Engineer: The target is Ubiquitin Mut7-C domain-containing protein from Candidatus Rokubacteria bacterium.
Target sequence: MEPSRARDAHSPRRPSSRRRGPPVRRIRRTGRVQVRVEVRLFATLVSFLPPDSREGAAILEVPDHSTVSDVVRRLGIPADLDRVTLVNGLDSRPDDTLRSGDVLTVFPPLAGGR
Starting antibody, VH and VL, each numbered sequentially: VH: QVQLVQSGAEVKKPGESVKVSCKASGYTFTSGVIHWVRQAPGQGLEWMGWIIVGYGNTQYNEKFKGRVTITADKSTSTAYMELSSLRSEDTAVYYCARAHGDGFYWGQGTTVTVSS VL: DIQMTQSPSSLSASVGDRVTITCKASQNIRDRLAWYQQKPGKAPKLLISSATSLESGVPSRFSGSGSGTDFTLTISSLQPEDFATYFCQQGASIPITFGQGTKVEIK

Computed backbone of the complex, before any changes:
Amino acid sequence: MEPSRARDAHSPRRPSSRRRGPPVRRIRRTGRVQVRVEVRLFATLVSFLPPDSREGAAILEVPDHSTVSDVVRRLGIPADLDRVTLVNGLDSRPDDTLRSGDVLTVFPPLAGGR
Amino acid sequence: QVQLVQSGAEVKKPGESVKVSCKASGYTFTSGVIHWVRQAPGQGLEWMGWIIVGYGNTQYNEKFKGRVTITADKSTSTAYMELSSLRSEDTAVYYCARAHGDGFYWGQGTTVTVSS
Amino acid sequence: DIQMTQSPSSLSASVGDRVTITCKASQNIRDRLAWYQQKPGKAPKLLISSATSLESGVPSRFSGSGSGTDFTLTISSLQPEDFATYFCQQGASIPITFGQGTKVEIK
């Protein structure tokens, strides 16, 4: 059975904008800021996406300052598996950090031929 | 000897579409990404979108509101950008580009003139 | 969107002068910055990637520095072929954005 996944918005309340709870609740996760990264995986790598993925893509919430390497590892992609990683369509290094709104794309080097 | 060679200049009327081609050579086309960027006369550069050539997936700049379509033909090593519902402000030089590090190597550009 | 602001928008210089062009990002882009040279009627030519990495075949008189939000392109001794427009570009966030350009002219 497919486990349902990820939280629809991970936070039930509207993100920060309109919803204003008690001041203390706004900072209850002090020192830990999350960013949202879209991850697109291709070919055989699609199997590493979380179950709530759509069309080869998912949004991951990851800690601030997470790197390309951290996210690839979190997805479970083996370290010895050849892949190309791009951030926003440009070459990336394993230690490049990710920010909210970034698109991380990962695909095998011999893309897509049928 | 990486090269991106684009199709020739186009003159169009408002409301028409244009499709620009970009033939790649000197590298493995299917392992890369092609971007499209335009430059209006006397203005800066404006990113339009990209395609993952081997897989056909795209992402577009929201500014173009679904008017841009980027495609690729793996058998001819050619990427295409089609811009529909042309307006006079779409007059520009259109470039294809491939990523290299944090930047691009560029095609020679294709001038598209939109006038009534 | 990350805005890229260049200074100056134009400058006049003589052959042999040291030229400095700056680029400021509206958000921290770490080192994800490229510099281009563009001559009239030609495509941009990549000079520097990753803020400081000189591209193969680009003369050593060109150099880049900076990280975060403030970046500089330097031409240590301007040559006749260097009169052109120069652009910075960020690759940290979609949409990819460019500075408005700096035109370097003969004095």
Every structure and every binding effect discussed here is computed; none has been measured.

Engineer: The first candidate changes VH three times: p.Ser31Asp in CDR-H1, plus p.Asp102Leu and p.Gly103Asp in CDR-H3. Ser31 lies lightly against target Phe107, Asp102 grazes target Leu90 and Asp91, and Gly103 grazes Leu90. What happens?

Analyst: The modelled interaction gets weaker, so the start remains the current lead. Asp31 does gain contact with target Pro109, and its side chain hydrogen-bonds to the backbone of Leu110. In CDR-H3, Leu102 only brushes target Asp91 and Asp103 finds no lasting partner. These contacts don't explain the loss.

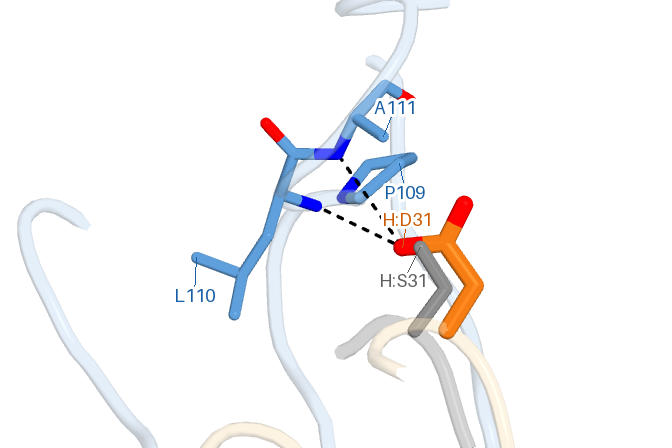
Close-up of p.Ser31Asp in VH near target Pro109, Leu110 and Ala111, with the old side chain gray, the new one orange and the target blue. The close-ups each come from a single predicted structure, whose polar contacts are dashed; some don't hold up in repeat predictions, and the text doesn't count them.

Engineer: Next, p.Tyr55Phe in CDR-H2 and p.Asp102Trp in CDR-H3 of VH, with p.Asp31Glu in CDR-L1 of VL. Tyr55 packs against target Phe42, Ala43 and Phe107. Asp102 has only its light contacts, and VL Asp31 pairs with target Arg93 while sitting near the like-charged Asp96.

Analyst: Here the predicted interaction gets stronger, and all three substitutions carry forward in the new current lead. Phe55 keeps its neighbors and adds target Leu110, while Trp102 covers Val87, Leu90 and Asp96. Glu31 loses the Arg93 salt bridge. The pose also shifts, letting VL Arg30 pair with target Asp64. Extra aromatic surface on apolar residues probably helps, though no substitution is isolated.

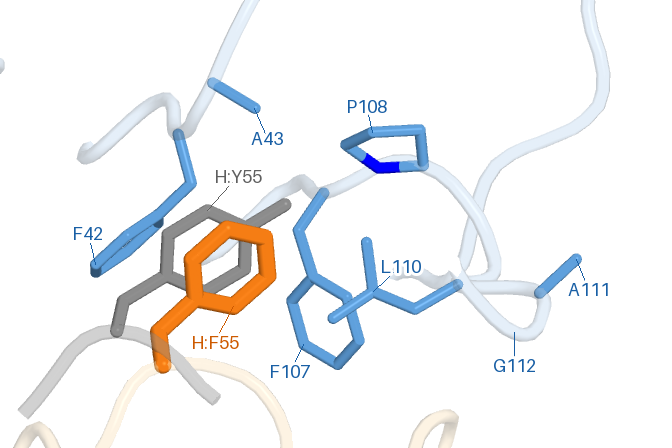
Close-up of p.Tyr55Phe in VH with target Phe42, Ala43, Phe107, Pro108, Leu110, Ala111 and Gly112.

Engineer: Now p.Ser31Pro and p.Gly101Gln in VH, with p.Gly91Met in CDR-L3 of VL. In the current lead, Ser31 packs against target Pro109 and its side chain hydrogen-bonds to the backbone of Leu110. VH Gly101 grazes target Leu90 and Asp91; VL Gly91 grazes Asn88 and Leu90.

Analyst: Much weaker, by the model's reckoning; the current lead stays. Pro31 packs on target Phe107 and Leu110, Gln101 makes a backbone hydrogen bond to Asp91, and Met91 merely grazes Leu90. The pose moves, and VH His35 loses its bond to the backbone of target Gly89. One likely cost is at position 31, since proline's side chain cannot hydrogen-bond.

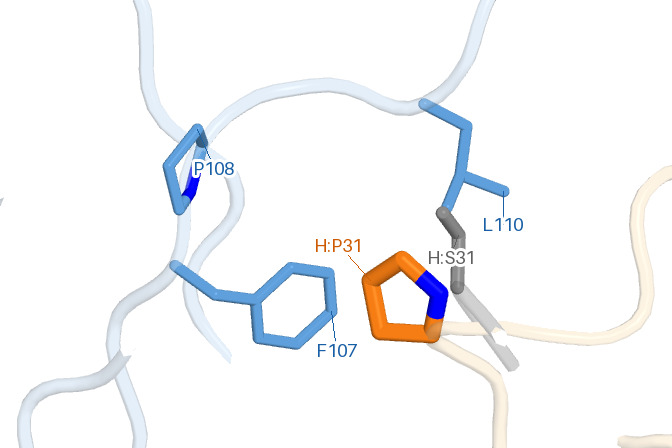
Close-up of p.Ser31Pro in VH near target Phe107, Pro108 and Leu110, with the old binder laid onto the new pose.

Engineer: This candidate changes only VL: p.Asn28Glu and p.Arg32Gly in CDR-L1, and p.Ser50Gly in CDR-L2. Asn28 hydrogen-bonds to target Arg99 through its backbone. Arg32 forms a salt bridge with target Asp102, bonds to the backbone of Thr97 and packs on Arg99 despite the like charge. Ser50 has no lasting contact.

Analyst: The predicted interaction collapses to far weaker than the current lead, which is kept. The model finds no placement reliable enough to read new contacts from. Glycine has no side chain to replace Arg32's charge, a plausible part of the loss.

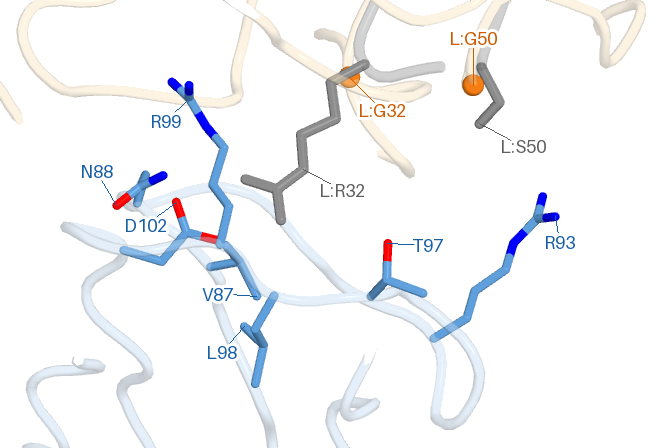
Close-up of p.Arg32Gly and p.Ser50Gly in VL with target Val87, Asn88, Arg93, Thr97, Leu98, Arg99 and Asp102.

Engineer: Back to VH, with p.Thr30Tyr in CDR-H1, p.Trp50Leu in CDR-H2 and p.Gly101Leu in CDR-H3. Thr30's side chain bonds to the backbone of target Leu110, Trp50 packs on Gly89, and Gly101 grazes Leu90 and Asp91.

Analyst: Again the modelled interaction gets far weaker, and the current lead is unchanged. Tyr30 packs on target Leu110 and Ala111, and Leu101 reaches Arg93, but Leu50 hardly meets Gly89. Leucine is smaller than tryptophan, so lost coverage there may contribute.

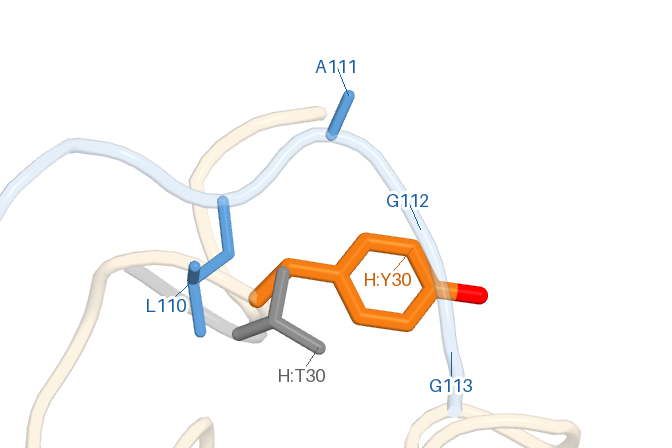
Close-up of p.Thr30Tyr in VH with target Leu110, Ala111, Gly112 and Gly113.

Engineer: What about p.Ser31Leu in VH with p.Arg30Lys and p.Arg32Lys in VL? Ser31 and Arg32 hold the contacts already described. Arg30 pairs with target Asp64, packs on His65 and Arg99, and hydrogen-bonds to Thr97 and the backbone of Leu98.

Analyst: This candidate is predicted to be much weaker than the current lead, which stands. No trustworthy pose emerges, so the new contacts are unknown. Lysine keeps the positive charge but offers fewer hydrogen-bonding groups than arginine, which may matter here.

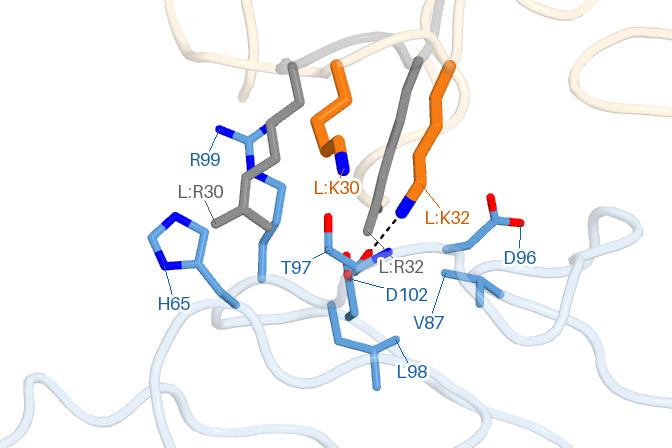
Close-up of p.Arg32Lys and p.Arg30Lys in VL with target His65, Val87, Asp96, Thr97, Leu98, Arg99 and Asp102.

Engineer: Consider p.Ser31Ile and p.Phe55Met in VH with p.Arg30Leu in VL. Ser31 and Arg30 start from the same contacts, and Phe55 packs on target Phe42, Ala43, Phe107 and Leu110.

Analyst: The strength of the modelled interaction is about unchanged, so the current lead stays. Ile31 packs on target Val84 and Pro109. Met55 keeps Phe42, Phe107 and Leu110, while Leu30 rests on Thr97 and Arg99 without any salt bridge. New apolar contact may offset the lost charge pairing.

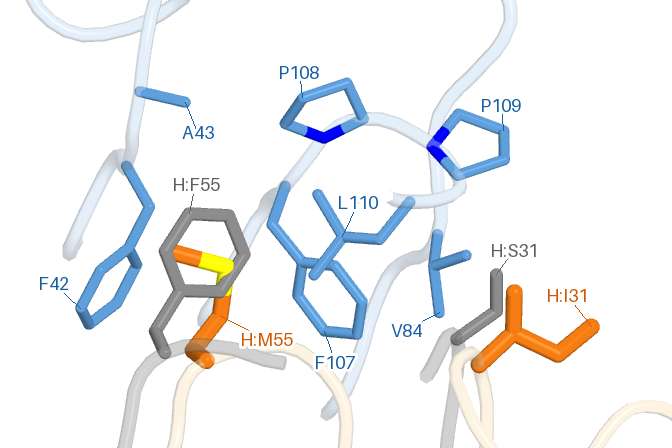
Close-up of p.Phe55Met and p.Ser31Ile in VH with target Phe42, Ala43, Val84, Phe107, Pro108, Pro109 and Leu110.

Engineer: Two substitutions now: p.Trp102Tyr in VH and p.Ile96Thr in CDR-L3 of VL. Trp102 packs on target Val87, Leu90 and Asp96, and Ile96 packs on Leu90.

Analyst: A large predicted weakening, and the current lead holds. Tyr102 hydrogen-bonds to target Asp96 but leaves Val87 and Leu90. Thr96 still touches Leu90, though a more polar side chain probably suits that apolar neighbor less well. The two effects cannot be separated.

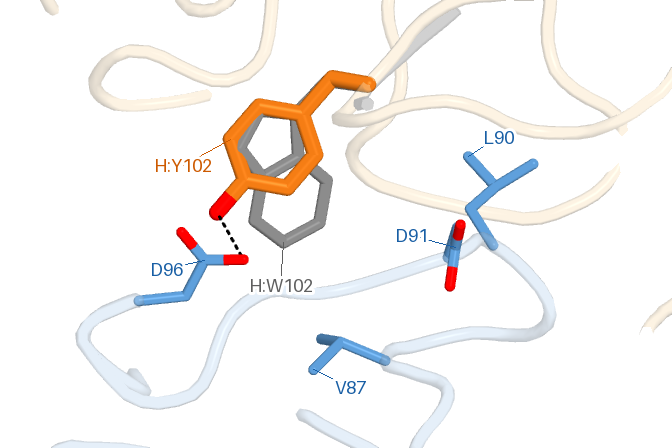
Close-up of p.Trp102Tyr in VH with target Val87, Leu90, Asp91 and Asp96.

Engineer: Next come p.Asn57Ser in CDR-H2 of VH and, in CDR-L3 of VL, p.Ser93Gly and p.Ile94Asn. Asn57 packs on target Phe42, Ser93 grazes Asn88, and Ile94 packs on Asn88.

Analyst: The modelled interaction gets stronger, and this candidate becomes the current lead with all three substitutions. Ser57 stays on target Phe42, Gly93 lightly meets Arg99, and Asn94 has no lasting contact. VH Trp50 gains Leu86. So few new contacts leave the improvement largely unexplained.

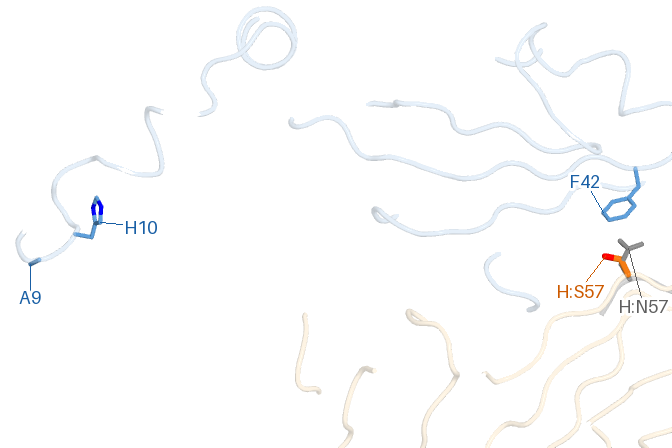
Close-up of p.Asn57Ser in VH with target Ala9, His10 and Phe42.

Engineer: From that lead, p.Thr28Val and p.Val33Ile in CDR-H1 of VH, plus p.Asn28Ser in VL. VH Thr28 has no lasting contact, Val33 lightly touches target Leu86 and Gly89, and VL Asn28 still uses its backbone to bond to Arg99.

Analyst: Far weaker in the model; the current lead is retained. Ile33 packs more firmly on target Leu86 and Gly89, Val28 grazes Ala111 and Arg114, and Ser28 keeps the backbone bond. VH Trp50, however, loses Leu86. The bulkier isoleucine may crowd it out.

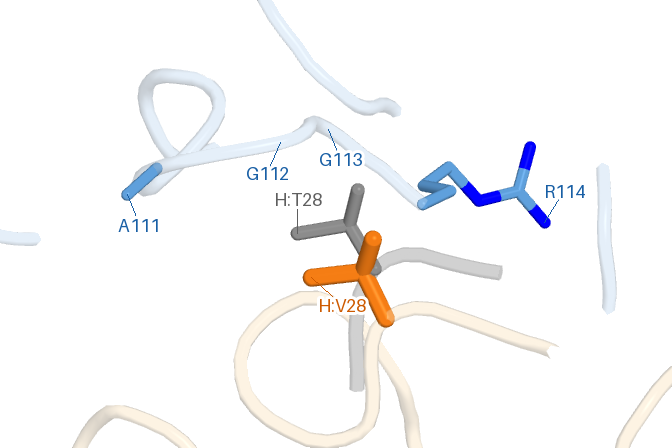
Close-up of p.Thr28Val in VH with target Ala111, Gly112, Gly113 and Arg114.

Engineer: Now p.His35Tyr and p.Trp102Val in VH, with p.Ala92Leu in CDR-L3 of VL. His35 packs on target Gly89 and bonds to its backbone through the side chain. Trp102 has its earlier contacts. Ala92 makes backbone hydrogen bonds to Asn88 and Arg99 and packs on Arg99.

Analyst: It comes out weaker than the current lead, which remains. The pose shifts: Tyr35 bonds to the backbone of target Asn88 and packs on Leu90, while Val102 only grazes Leu90. Leu92 packs on Arg99 but loses both backbone bonds, perhaps because of its added size.

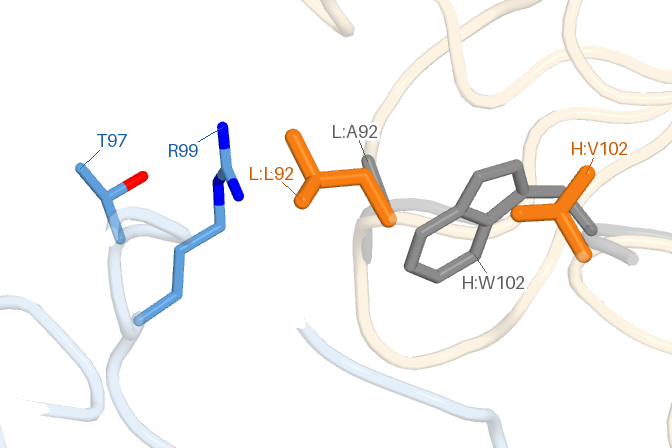
Close-up of p.Ala92Leu in VL and p.Trp102Val in VH near target Thr97 and Arg99, with the old binder laid onto the new pose.

Engineer: What follows from p.Gly101Ser in VH and p.Ala92Ser in VL? Gly101 grazes target Leu90 and Asp91, and Ala92 has the contacts just given.

Analyst: The predicted interaction gets far weaker, leaving the current lead in place. Ser101 grazes only target Asp91. Ser92 keeps a backbone bond to Asn88 and adds a side-chain bond to Arg99. These changes look too small to explain so large a drop.

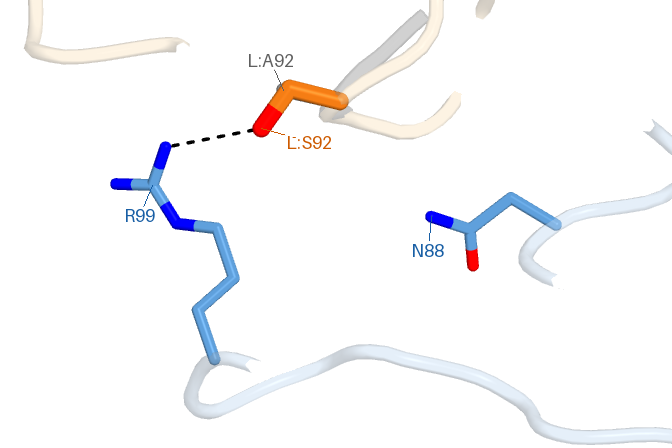
Close-up of p.Ala92Ser in VL with target Asn88 and Arg99.

Engineer: Next, p.Ile52Val in CDR-H2 and p.Trp102Asp in CDR-H3, both in VH. Ile52 packs on target Phe42 and Phe107; Trp102 packs on Val87, Leu90 and Asp96.

Analyst: Stronger, according to the model, so both substitutions enter the new current lead. Val52 keeps only target Phe107, and Asp102, the starting residue, merely grazes Leu90. Meanwhile VH Trp50 packs on Asn88 and bonds to its backbone through the side chain. That gain may outweigh the lost packing, but the pair is not separated.

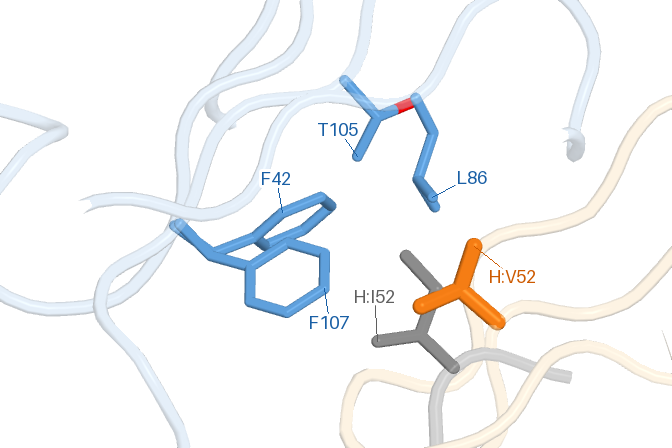
Close-up of p.Ile52Val in VH with target Phe42, Leu86, Thr105 and Phe107.

Engineer: Against this lead, p.Trp50Gln and p.Phe55Tyr in VH with p.Glu31Tyr in VL. Trp50 packs on target Asn88, Gly89 and Val103 and bonds to the backbone of Asn88. Phe55 covers Phe42, Ala43, Phe107 and Leu110. Glu31 pairs with Arg93 near the like-charged Asp96.

Analyst: The modelled interaction is essentially level, and the current lead stays. Gln50 keeps only target Gly89, and Tyr55 keeps Phe42 and Phe107. Tyr31 hydrogen-bonds to and packs on both Arg93 and Asp96. Being uncharged, it avoids repulsion from Asp96, a possible compensation.

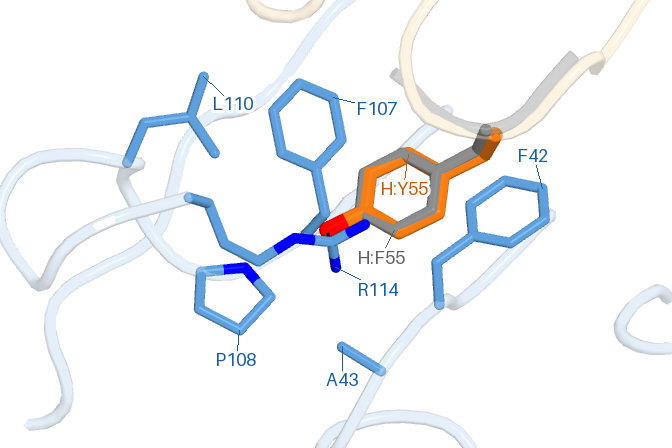
Close-up of p.Phe55Tyr in VH with target Phe42, Ala43, Phe107, Pro108, Leu110 and Arg114.

Engineer: Three more in VH: p.Tyr27Arg in CDR-H1, p.Ser57Pro in CDR-H2 and p.Asp102Tyr in CDR-H3. Tyr27 has no lasting contact. Ser57 hydrogen-bonds to target Arg40 and packs on Phe42, while Asp102 grazes Leu90.

Analyst: Predicted binding gets weaker, and the current lead is kept. Arg27 gains nothing steady, Pro57 loses both of its partners, and Tyr102 only skims target Leu90, Asp91, Arg93 and Asp96. Proline's side chain cannot replace serine's hydrogen bond, which probably contributes.

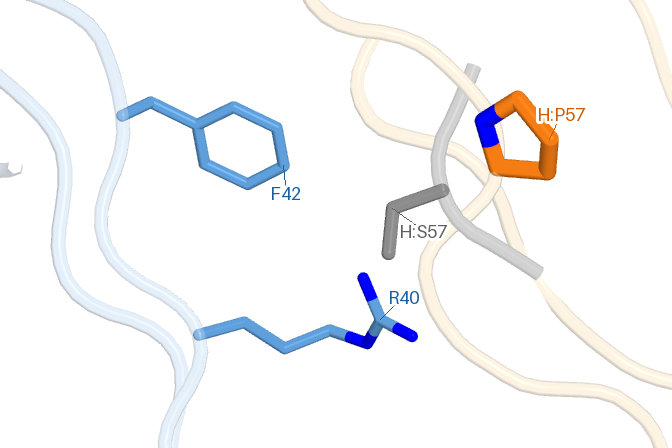
Close-up of p.Ser57Pro in VH with target Arg40 and Phe42.

Engineer: In VL, p.Arg32Tyr and p.Asn94Gly. Arg32 now forms a salt bridge with target Asp96, packs on it and bonds to the backbone of Asp91. Asn94 packs on Asn88 and bonds to the backbone of the target's Gly101.

Analyst: This one is much weaker in the model, so the current lead is unchanged. Tyr32 still packs on and hydrogen-bonds to target Asp96, while Gly94 makes a backbone bond to Asp102. Neutral tyrosine cannot form arginine's salt bridge, a likely share of the loss.

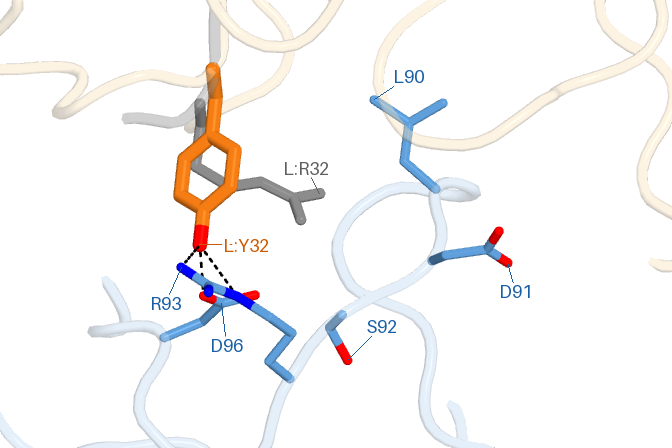
Close-up of p.Arg32Tyr in VL with target Leu90, Asp91, Ser92, Arg93 and Asp96.

Engineer: Then p.Phe55Tyr in VH, with p.Gly93Ser and p.Asn94Thr in VL. Phe55 and Asn94 have the contacts already given, and Gly93 grazes target Asn88, Arg99 and Asp102.

Analyst: The modelled interaction gets far weaker, and the current lead stays. Tyr55 gives up only target Ala43, and Ser93 changes little. Thr94 still packs on Asn88 but loses the bond to the backbone of the target's Gly101. That lost bond may matter, though the substitutions came together.

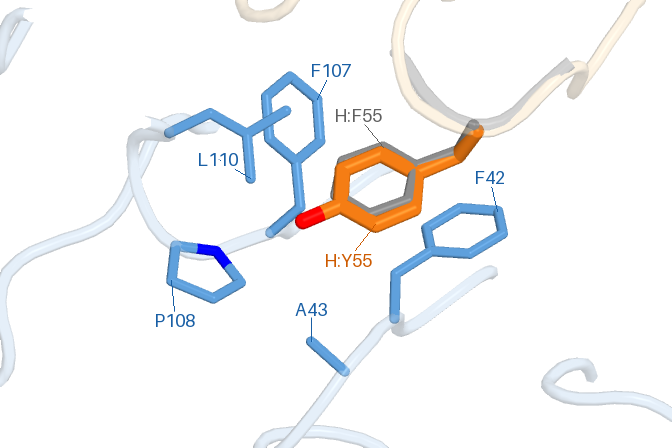
Close-up of p.Phe55Tyr in VH with target Phe42, Ala43, Phe107, Pro108 and Leu110.

Engineer: And p.Phe55Trp with p.Thr58Ile in CDR-H2 of VH, plus p.Ala92Phe in VL? Thr58 bonds to target Arg40 through its backbone, and Ala92 now only grazes Val87, Asn88, Arg99 and Asp102.

Analyst: Weaker again in prediction, with the current lead retained. Trp55 trades target Leu110 for Pro108, Ile58 keeps the backbone bond, and Phe92 packs on Arg99. VL Asn28 loses its backbone bond to Arg99, possibly because Phe92 is so much larger than alanine.

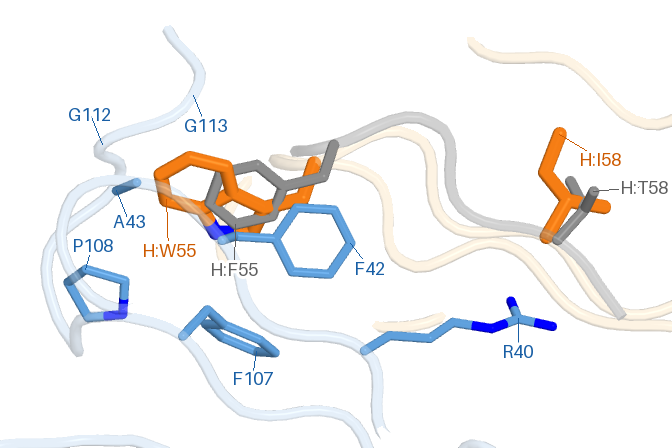
Close-up of p.Phe55Trp and p.Thr58Ile in VH with target Arg40, Phe42, Ala43, Phe107, Pro108, Gly112 and Gly113.

Engineer: Which candidate is the overall best?

Analyst: The one that introduced p.Ile52Val and p.Trp102Asp. Its modelled interaction is far stronger than the start's.
Final VH and VL: VH: QVQLVQSGAEVKKPGESVKVSCKASGYTFTSGVIHWVRQAPGQGLEWMGWIVVGFGSTQYNEKFKGRVTITADKSTSTAYMELSSLRSEDTAVYYCARAHGDGFYWGQGTTVTVSS VL: DIQMTQSPSSLSASVGDRVTITCKASQNIRERLAWYQQKPGKAPKLLISSATSLESGVPSRFSGSGSGTDFTLTISSLQPEDFATYFCQQGAGNPITFGQGTKVEIK

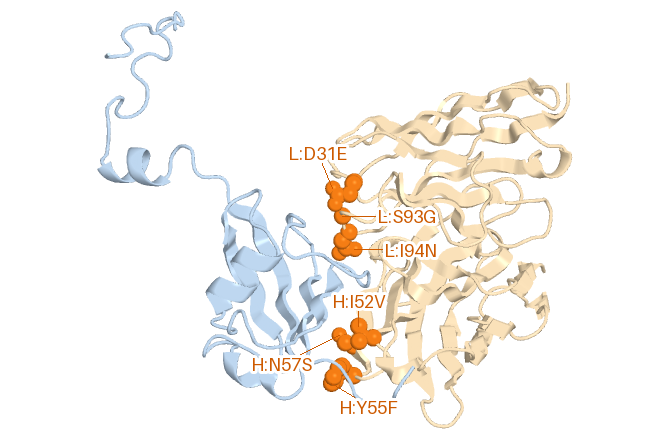
The whole final complex, with the target pale blue, the binder pale orange and the side chains that differ from the start shown as orange spheres.

Engineer: What does this target want from a binder?

Analyst: The predictions favor an apolar side chain at VH 55, against target Phe42, Phe107 and Leu110. Phe serves in the lead; Met and Tyr each appear in a candidate that holds level, but Tyr also appears in a much weaker one, and Trp in a weaker one. VH Ser57 suits the edge of this patch, meeting Arg40 and Phe42, where proline loses both.

At the center, VH His35 and Trp50 hold target Asn88 and Gly89. Trp50 is not clearly essential, since Gln appears in a level candidate, though Leu appears in a much weaker one. VL Ile96 gives Leu90 an apolar partner.

On the VL side, Arg32 is the clearest preference: it meets the acidic Asp96, and Gly, Lys and Tyr all appear in much weaker candidates. Position 30 is less settled, as Leu holds level. Asn94 is favored in the final lead, where Gly and Thr accompany large losses.

Avoid side chains at VH Gly101, whose backbone bonds to target Asp91; Gln, Leu and Ser all coincide with large losses. Keep VL 92 as alanine, since Leu, Ser and Phe all accompany losses. VH 102 remains open: both Trp and Asp occur in leads. Most substitutions were tried in groups, so these are preferences to test singly, not settled rules.